A binder for this site on the DUF3253 domain-containing protein of Aquiflexum gelatinilyticum faces a mixed chemical problem. Two helical stretches present greasy side chains right beside a glutamate and an arginine, with polar loops on either side. The binder, a nanobody, has to cover the nonpolar surface while accommodating both charges. All structures here are computed, and all verdicts on binding are calculated from them rather than measured.

Target sequence: MANFPDSENPNILTLAIMEMCRVRKGEEFRPEDVVKWLFPESWEYFVEDVHAAMDDLQKKGKIEVLENGEPVCSEGFANADLRIRSKS

Starting nanobody: QVQLVESGGGLVQPGRSLRLSCAASGYTISDSLVAWYRQAPGKQRELVASIFSSGTTYYADSVKGRFTISRDNGKNTVYLQMNSLKPEDTAVYYCNVPEINYWGQGTQVTVSS

Predicted complex (target, then binder):
Amino acid sequence: MANFPDSENPNILTLAIMEMCRVRKGEEFRPEDVVKWLFPESWEYFVEDVHAAMDDLQKKGKIEVLENGEPVCSEGFANADLRIRSKS
Amino acid sequence: QVQLVESGGGLVQPGRSLRLSCAASGYTISDSLVAWYRQAPGKQRELVASIFSSGTTYYADSVKGRFTISRDNGKNTVYLQMNSLKPEDTAVYYCNVPEINYWGQGTQVTVSS
Repeated sequence: MANFPDSENPNILTLAIMEMCRVRKGEEFRPEDVVKWLFPESWEYFVEDVHAAMDDLQKKGKIEVLENGEPVCSEGFANADLRIRSKS
Repeated sequence: QVQLVESGGGLVQPGRSLRLSCAASGYTISDSLVAWYRQAPGKQRELVASIFSSGTTYYADSVKGRFTISRDNGKNTVYLQMNSLKPEDTAVYYCNVPEINYWGQGTQVTVSS
């Protein structure tokens, strides 16, 4: 509870997605990879939150979201096999 | 070979301060996400504070206002300044560079009267 992102801080998951974009240098990754990265023992509890952060970043034009290798519009499916890539 | 060495832990009374260090060798952490975690007995390891490559910092609510994470690039070291320590801060503290999935050995912090 105390370690969850909240609206009063920069969203840690937003920051982490952008950081992984930098580290992966254009290679795609799953949103789950981000929360496994930060919260290796409790990542399942953050899956909904990381998808929300992903959707927000896509809406703002900061990242690409892919489904089956194809870019998708904003509001992607929460249970789909989604991948993230930096915009280039 | 990459090494992360935590130091600065110890036994202190409530209300006192400690400064933890995470010194890196074999890897330059100045442009990396570095995070401090802690694990209390019987609990899962939890994120305490992070400093991102941009310099932006994050703190868990339980430590916000009391702990400060900082970086000294000249020494390839990240610090966790822990003020106003409470018994609930008792834990083994680990630094981690998630980018390379590397963990230090941990340093024990015990806050007890």

Numbering runs sequentially along each chain, with no antibody scheme. Residues belong to the nanobody unless marked as the target's. Each variant is compared with the parent sequence, the best design up to that point.

What happens when L33V, Y58L and E99D are made together? L33 in CDR1 rests on target E19 and W37, Y58 in CDR2 on target I12, and E99 in CDR3 on target V23. The variant is predicted to weaken binding greatly, and no reliable pose emerges. All three side chains shrink, which may cost packing, but no single edit can be blamed.

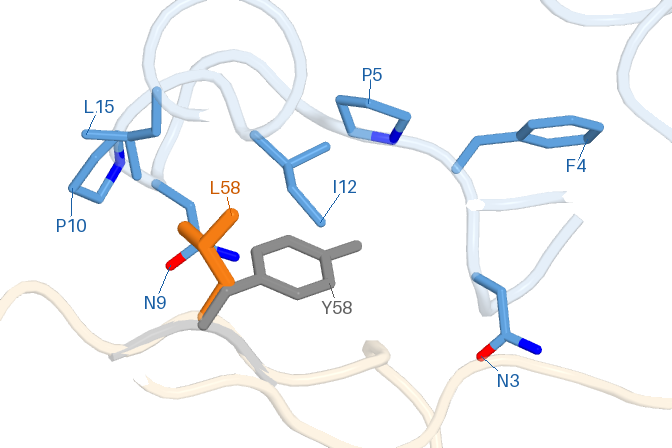
Y58L on the parent's pose near target P10, I12 and L15, with the old side chain gray, the new one orange and target residues blue. Here and below, any dashes link polar atoms that lie close in one sampled model; the text goes by what most predictions agree on, which may be fewer bonds.

How does S53R fare? S53 in CDR2 hydrogen-bonds to target E19 and R22. Binding is predicted to weaken sharply, with no dependable placement of the nanobody. Arginine could in principle pair with the glutamate, but it is probably too long for this spot and brings positive charge beside target R22.

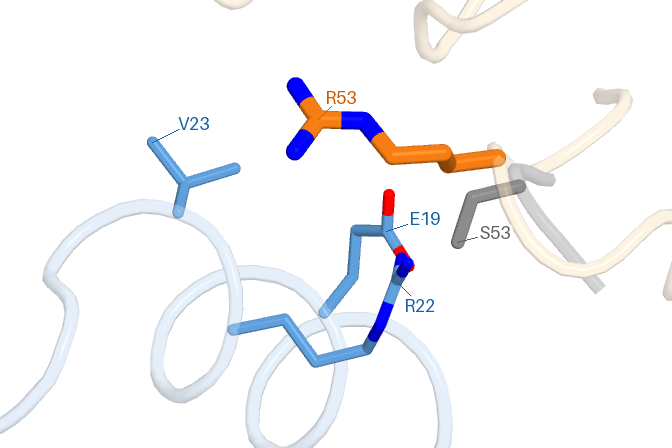
S53R with target E19, R22 and V23.

What does E99L do? E99 touches target V23 and lies near the like charge of target E19. The edit is predicted to weaken binding, and the pose becomes uncertain. Although leucine removes a possible repulsion, the acid may be worth more because target R22 is also nearby.

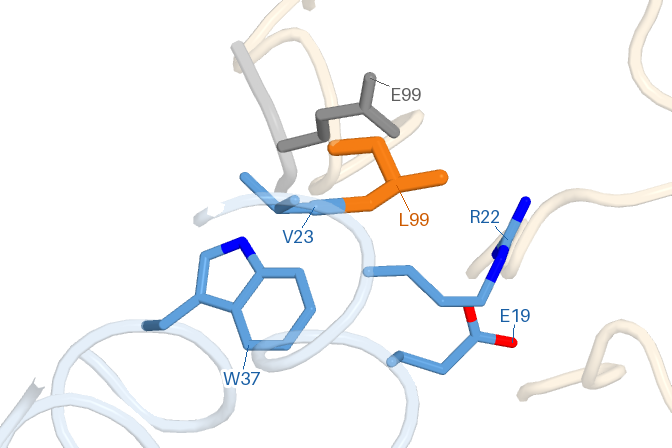
E99L with target E19, R22, V23 and W37.

What about L33F, F52S and Y58R together? L33 meets target E19 and W37, F52 in CDR2 covers target L15 and E19, and Y58 touches target I12. The prediction is much weaker binding, without a trustworthy pose. Putting polar side chains over the target's greasy L15 and I12 is a plausible cause, though the edits cannot be separated.

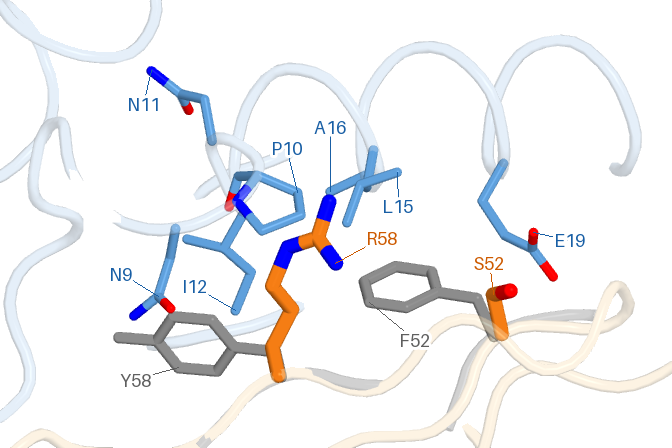
Y58R and F52S on the parent's pose near target I12, L15 and E19.

What comes of Y58S alone? The tyrosine ring lies against target I12. This edit is predicted to strengthen binding and enters the parent sequence. Serine still touches target I12, and F52 now reaches it too, suggesting that removing the ring lets CDR2 settle closer to the helix.

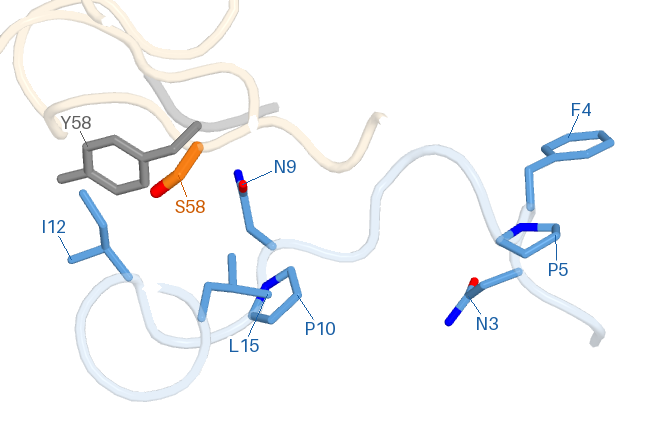
Y58S with target N9, P10, I12 and L15.

How does the interface respond to P98K? P98 in CDR3 leans on target W37 and hydrogen-bonds to it through the backbone. Predicted binding is essentially unchanged, so the parent stays. Lysine keeps those contacts and adds a hydrogen bond to the backbone of target W37, while framework Y37 stops packing on target L38. Gain and loss may cancel.

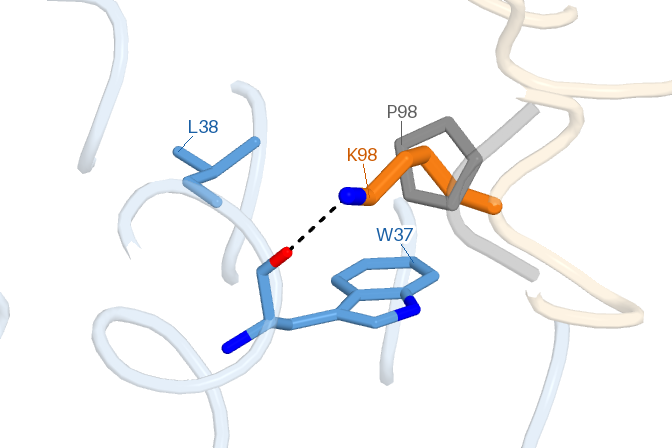
P98K with target W37 and L38.

What if S32W is paired with P98D? S32 in CDR1 only grazes target E19 and R22, while P98 sits on target W37. Together they are predicted to weaken binding severely, leaving no convincing pose. Tryptophan may crowd the charged pair, or aspartate may make a poor partner for the target's ring and backbone carbonyl.

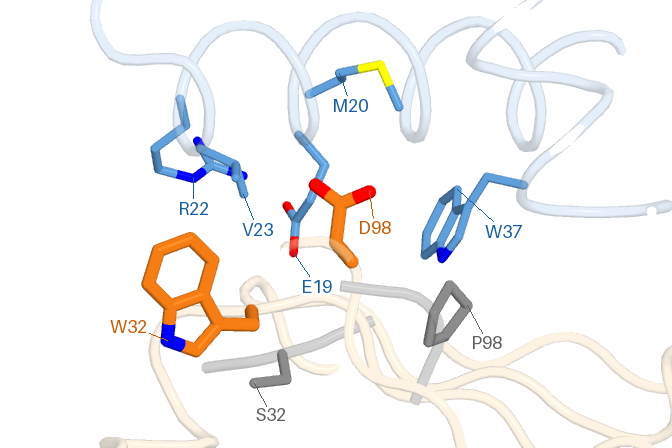
P98D and S32W with target E19, R22 and W37.

What does E99D do by itself? In this parent, E99 forms a salt bridge with target R22 and touches target V23. Shortening it is predicted to weaken binding. Aspartate loses both contacts yet remains near target E19, so it seems to keep the repulsion without the compensation.

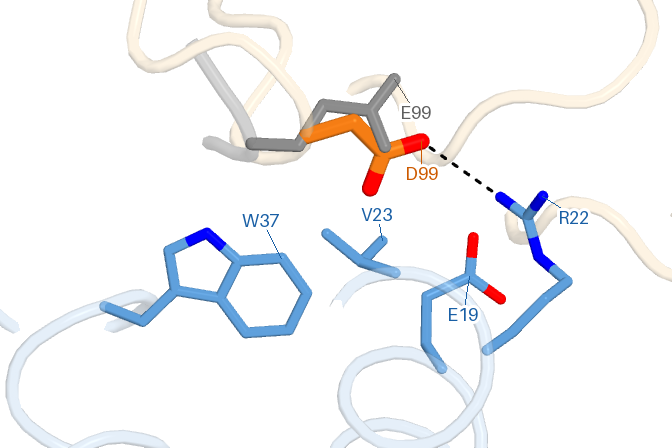
E99D with target E19, R22 and V23.

How do F52L, S53E and S58T fare as a set? F52 spans target I12, L15, A16 and E19, S53 bonds to target E19 and R22, and S58 touches target I12. Predicted binding weakens drastically, and the complex has no reliable arrangement. A new acid beside target E19 is one suspect, and loss of the ring at 52 is another.

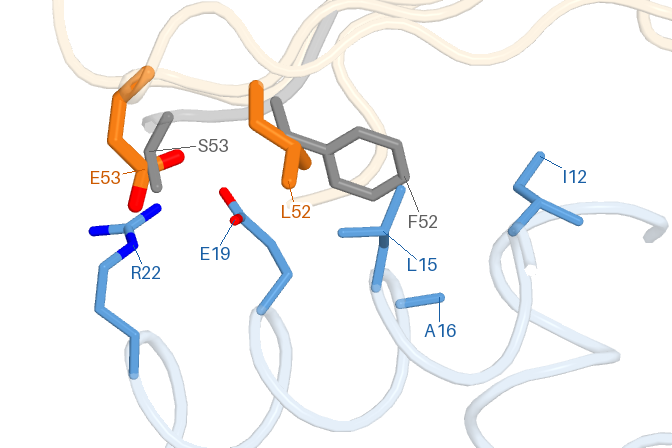
F52L and S53E on the parent's pose near target L15, E19 and R22.

What happens when P98K and E99D are combined? P98 rests on target W37, and E99 engages target R22 and V23. The pair is predicted to strengthen binding greatly, and both edits join the parent sequence. K98 adds its hydrogen bond to the backbone of target W37, and D99 now keeps the salt bridge and the contact with target V23. L33 loses a backbone hydrogen bond to target E19, and F52 leaves target I12 and A16. Neither edit helps alone, so perhaps replacing the rigid proline lets the loop bring the shorter acid within reach.

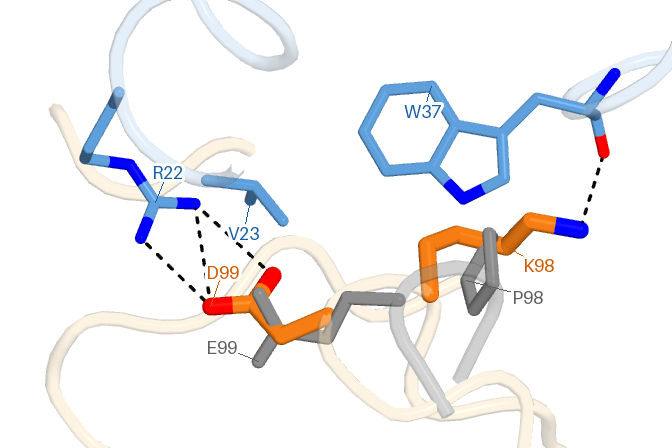
E99D and P98K with target R22, V23 and W37.

What is the effect of F52L alone? F52 now lies on target L15 and E19. The edit is predicted to weaken binding heavily, and no credible pose remains. Leucine is also nonpolar, so the difficulty is probably one of shape among these particular neighbours.

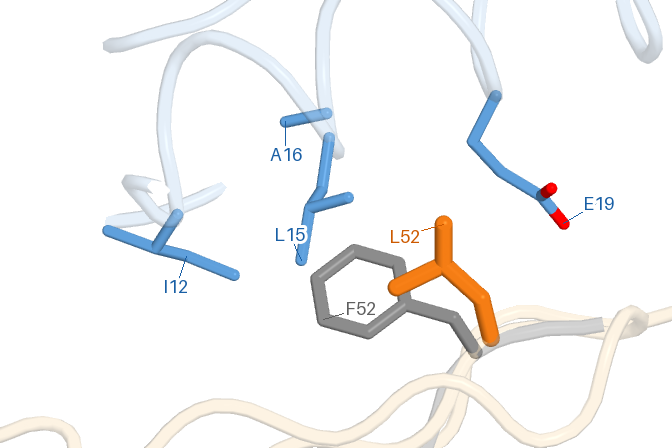
F52L with target I12, L15, A16 and E19.

And K98R? K98 packs against target W37 and hydrogen-bonds to its backbone. Much weaker binding is predicted. Arginine preserves the charge and makes the same kinds of contact, so the contacts do not explain this result.

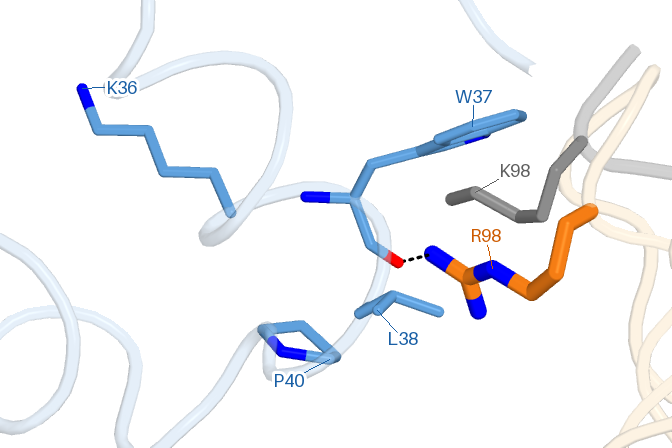
K98R with target K36, W37 and L38.

What follows from F52Y, S54D and D99S together? F52 covers target L15 and E19, S54 in CDR2 brushes target E19, and D99 pairs with target R22. This variant is predicted to weaken binding substantially and yields no settled pose. It adds a hydroxyl and an acid near target E19 and removes a salt bridge, any of which could contribute.

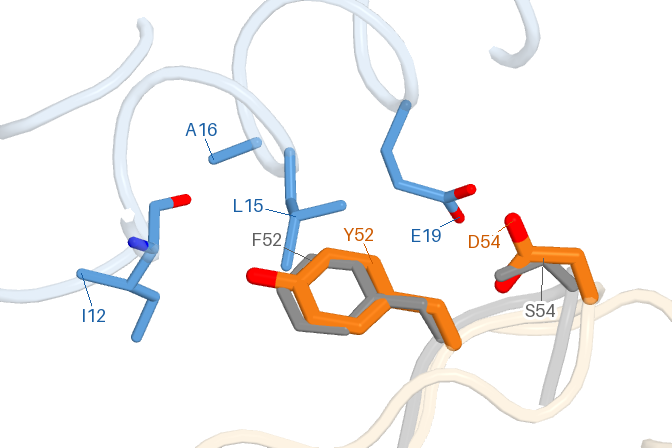
F52Y and S54D on the parent's pose near target L15, A16 and E19.

How about L33F, F52V and Y59W? L33 touches target E19 and W37, F52 touches target L15 and E19, and Y59 in CDR2 has no consistent partner. The trio is predicted to strengthen binding and is carried forward. The pose shifts, with F33 reaching target I12, A16 and L38 as well, while V52 keeps the old contacts at its position.

W59 lies along target S7, E8 and N9, with a backbone hydrogen bond to the last, and S58 gains hydrogen bonds to target N9 and the backbone of target P10. The ring at 33 may compensate for the one lost at 52, which could explain why valine is tolerated here when leucine alone is not. Credit still belongs to the whole set.

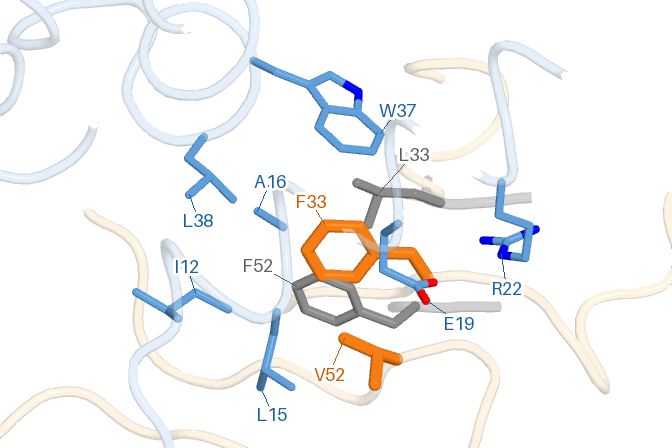
L33F and F52V with target I12, L15, A16, E19, W37 and L38.

What does F33I change? F33 contacts target I12, A16, E19, W37 and L38. Binding is predicted to weaken markedly. Isoleucine retains only target E19 and W37. Elsewhere, Y37, Q44 and W59 each lose a contact, while K64 gains one with target D6. With valine at 52, the broad ring appears necessary to link the two helical stretches.

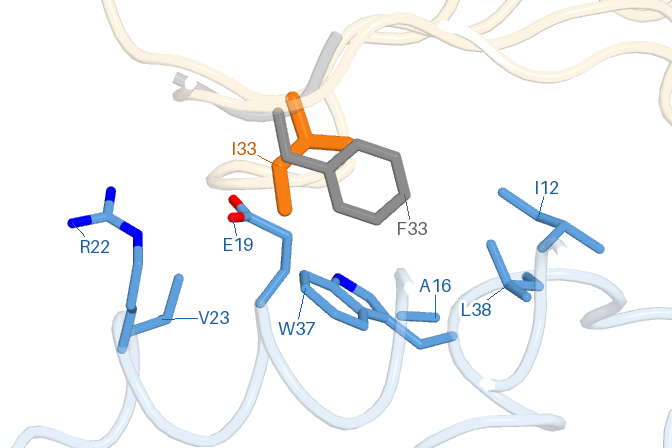
F33I with target I12, A16, E19, W37 and L38.

How do T57M, W59H and D99M fare together? T57 in CDR2 skims target P10, W59 lines target S7 through N9, and D99 engages target R22 and V23. They are predicted to weaken binding. M57 still makes little contact, H59 keeps only the backbone hydrogen bond, and M99 has no salt bridge. L47 gains a contact with target I12, but Y37 and S58 each lose one. The lost loop packing and charge pairing are likely causes, in unknown proportions.

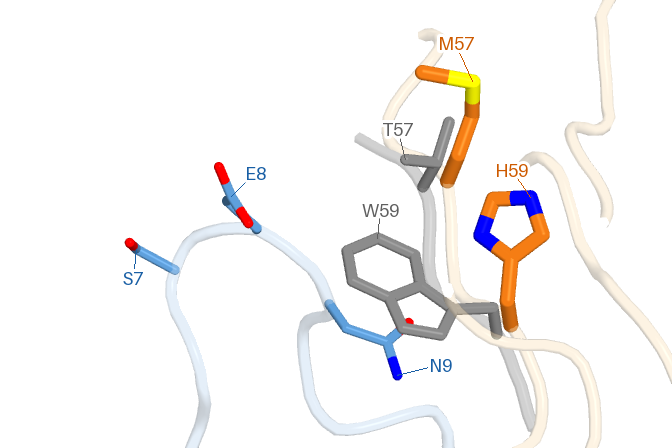
W59H and T57M with target S7, E8 and N9.

The best design overall carries L33F, F52V, Y58S, Y59W, P98K and E99D. It has a confidently modelled interface and is predicted to bind much more strongly than the starting nanobody.

Final nanobody: QVQLVESGGGLVQPGRSLRLSCAASGYTISDSFVAWYRQAPGKQRELVASIVSSGTTSWADSVKGRFTISRDNGKNTVYLQMNSLKPEDTAVYYCNVKDINYWGQGTQVTVSS

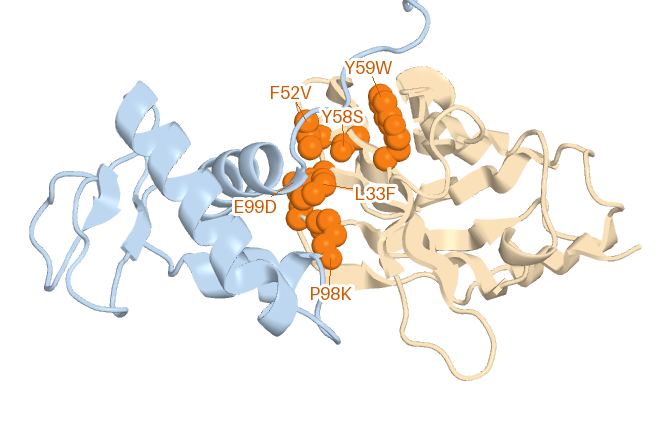
The whole final complex, with the target pale blue, the nanobody pale orange and side chains that differ from the start as orange spheres.

For this target, the predictions favor an aromatic ring over the nonpolar patch, best supplied by F33 against target I12, A16, W37 and L38, with compact V52 on target L15. They favor small hydrogen-bonding serines at 53, facing target E19 and R22, and at 58, facing target N9 and P10. W59 covers the adjoining loop, although its contribution is not isolated. In CDR3 they favor K98 and D99 as a pair, with lysine on target W37 and the acid bridging to target R22. Framework Y37, Q44, R45 and L47, none of them edited, hold target L38, F39 and E41.

The predictions argue against a long charged side chain at 53, removing the acid at 99, and shrinking 52 without other changes. They also discourage assuming that similar residues are interchangeable, since arginine at 98, isoleucine at 33 and aspartate at 99 beside proline are all predicted to weaken binding.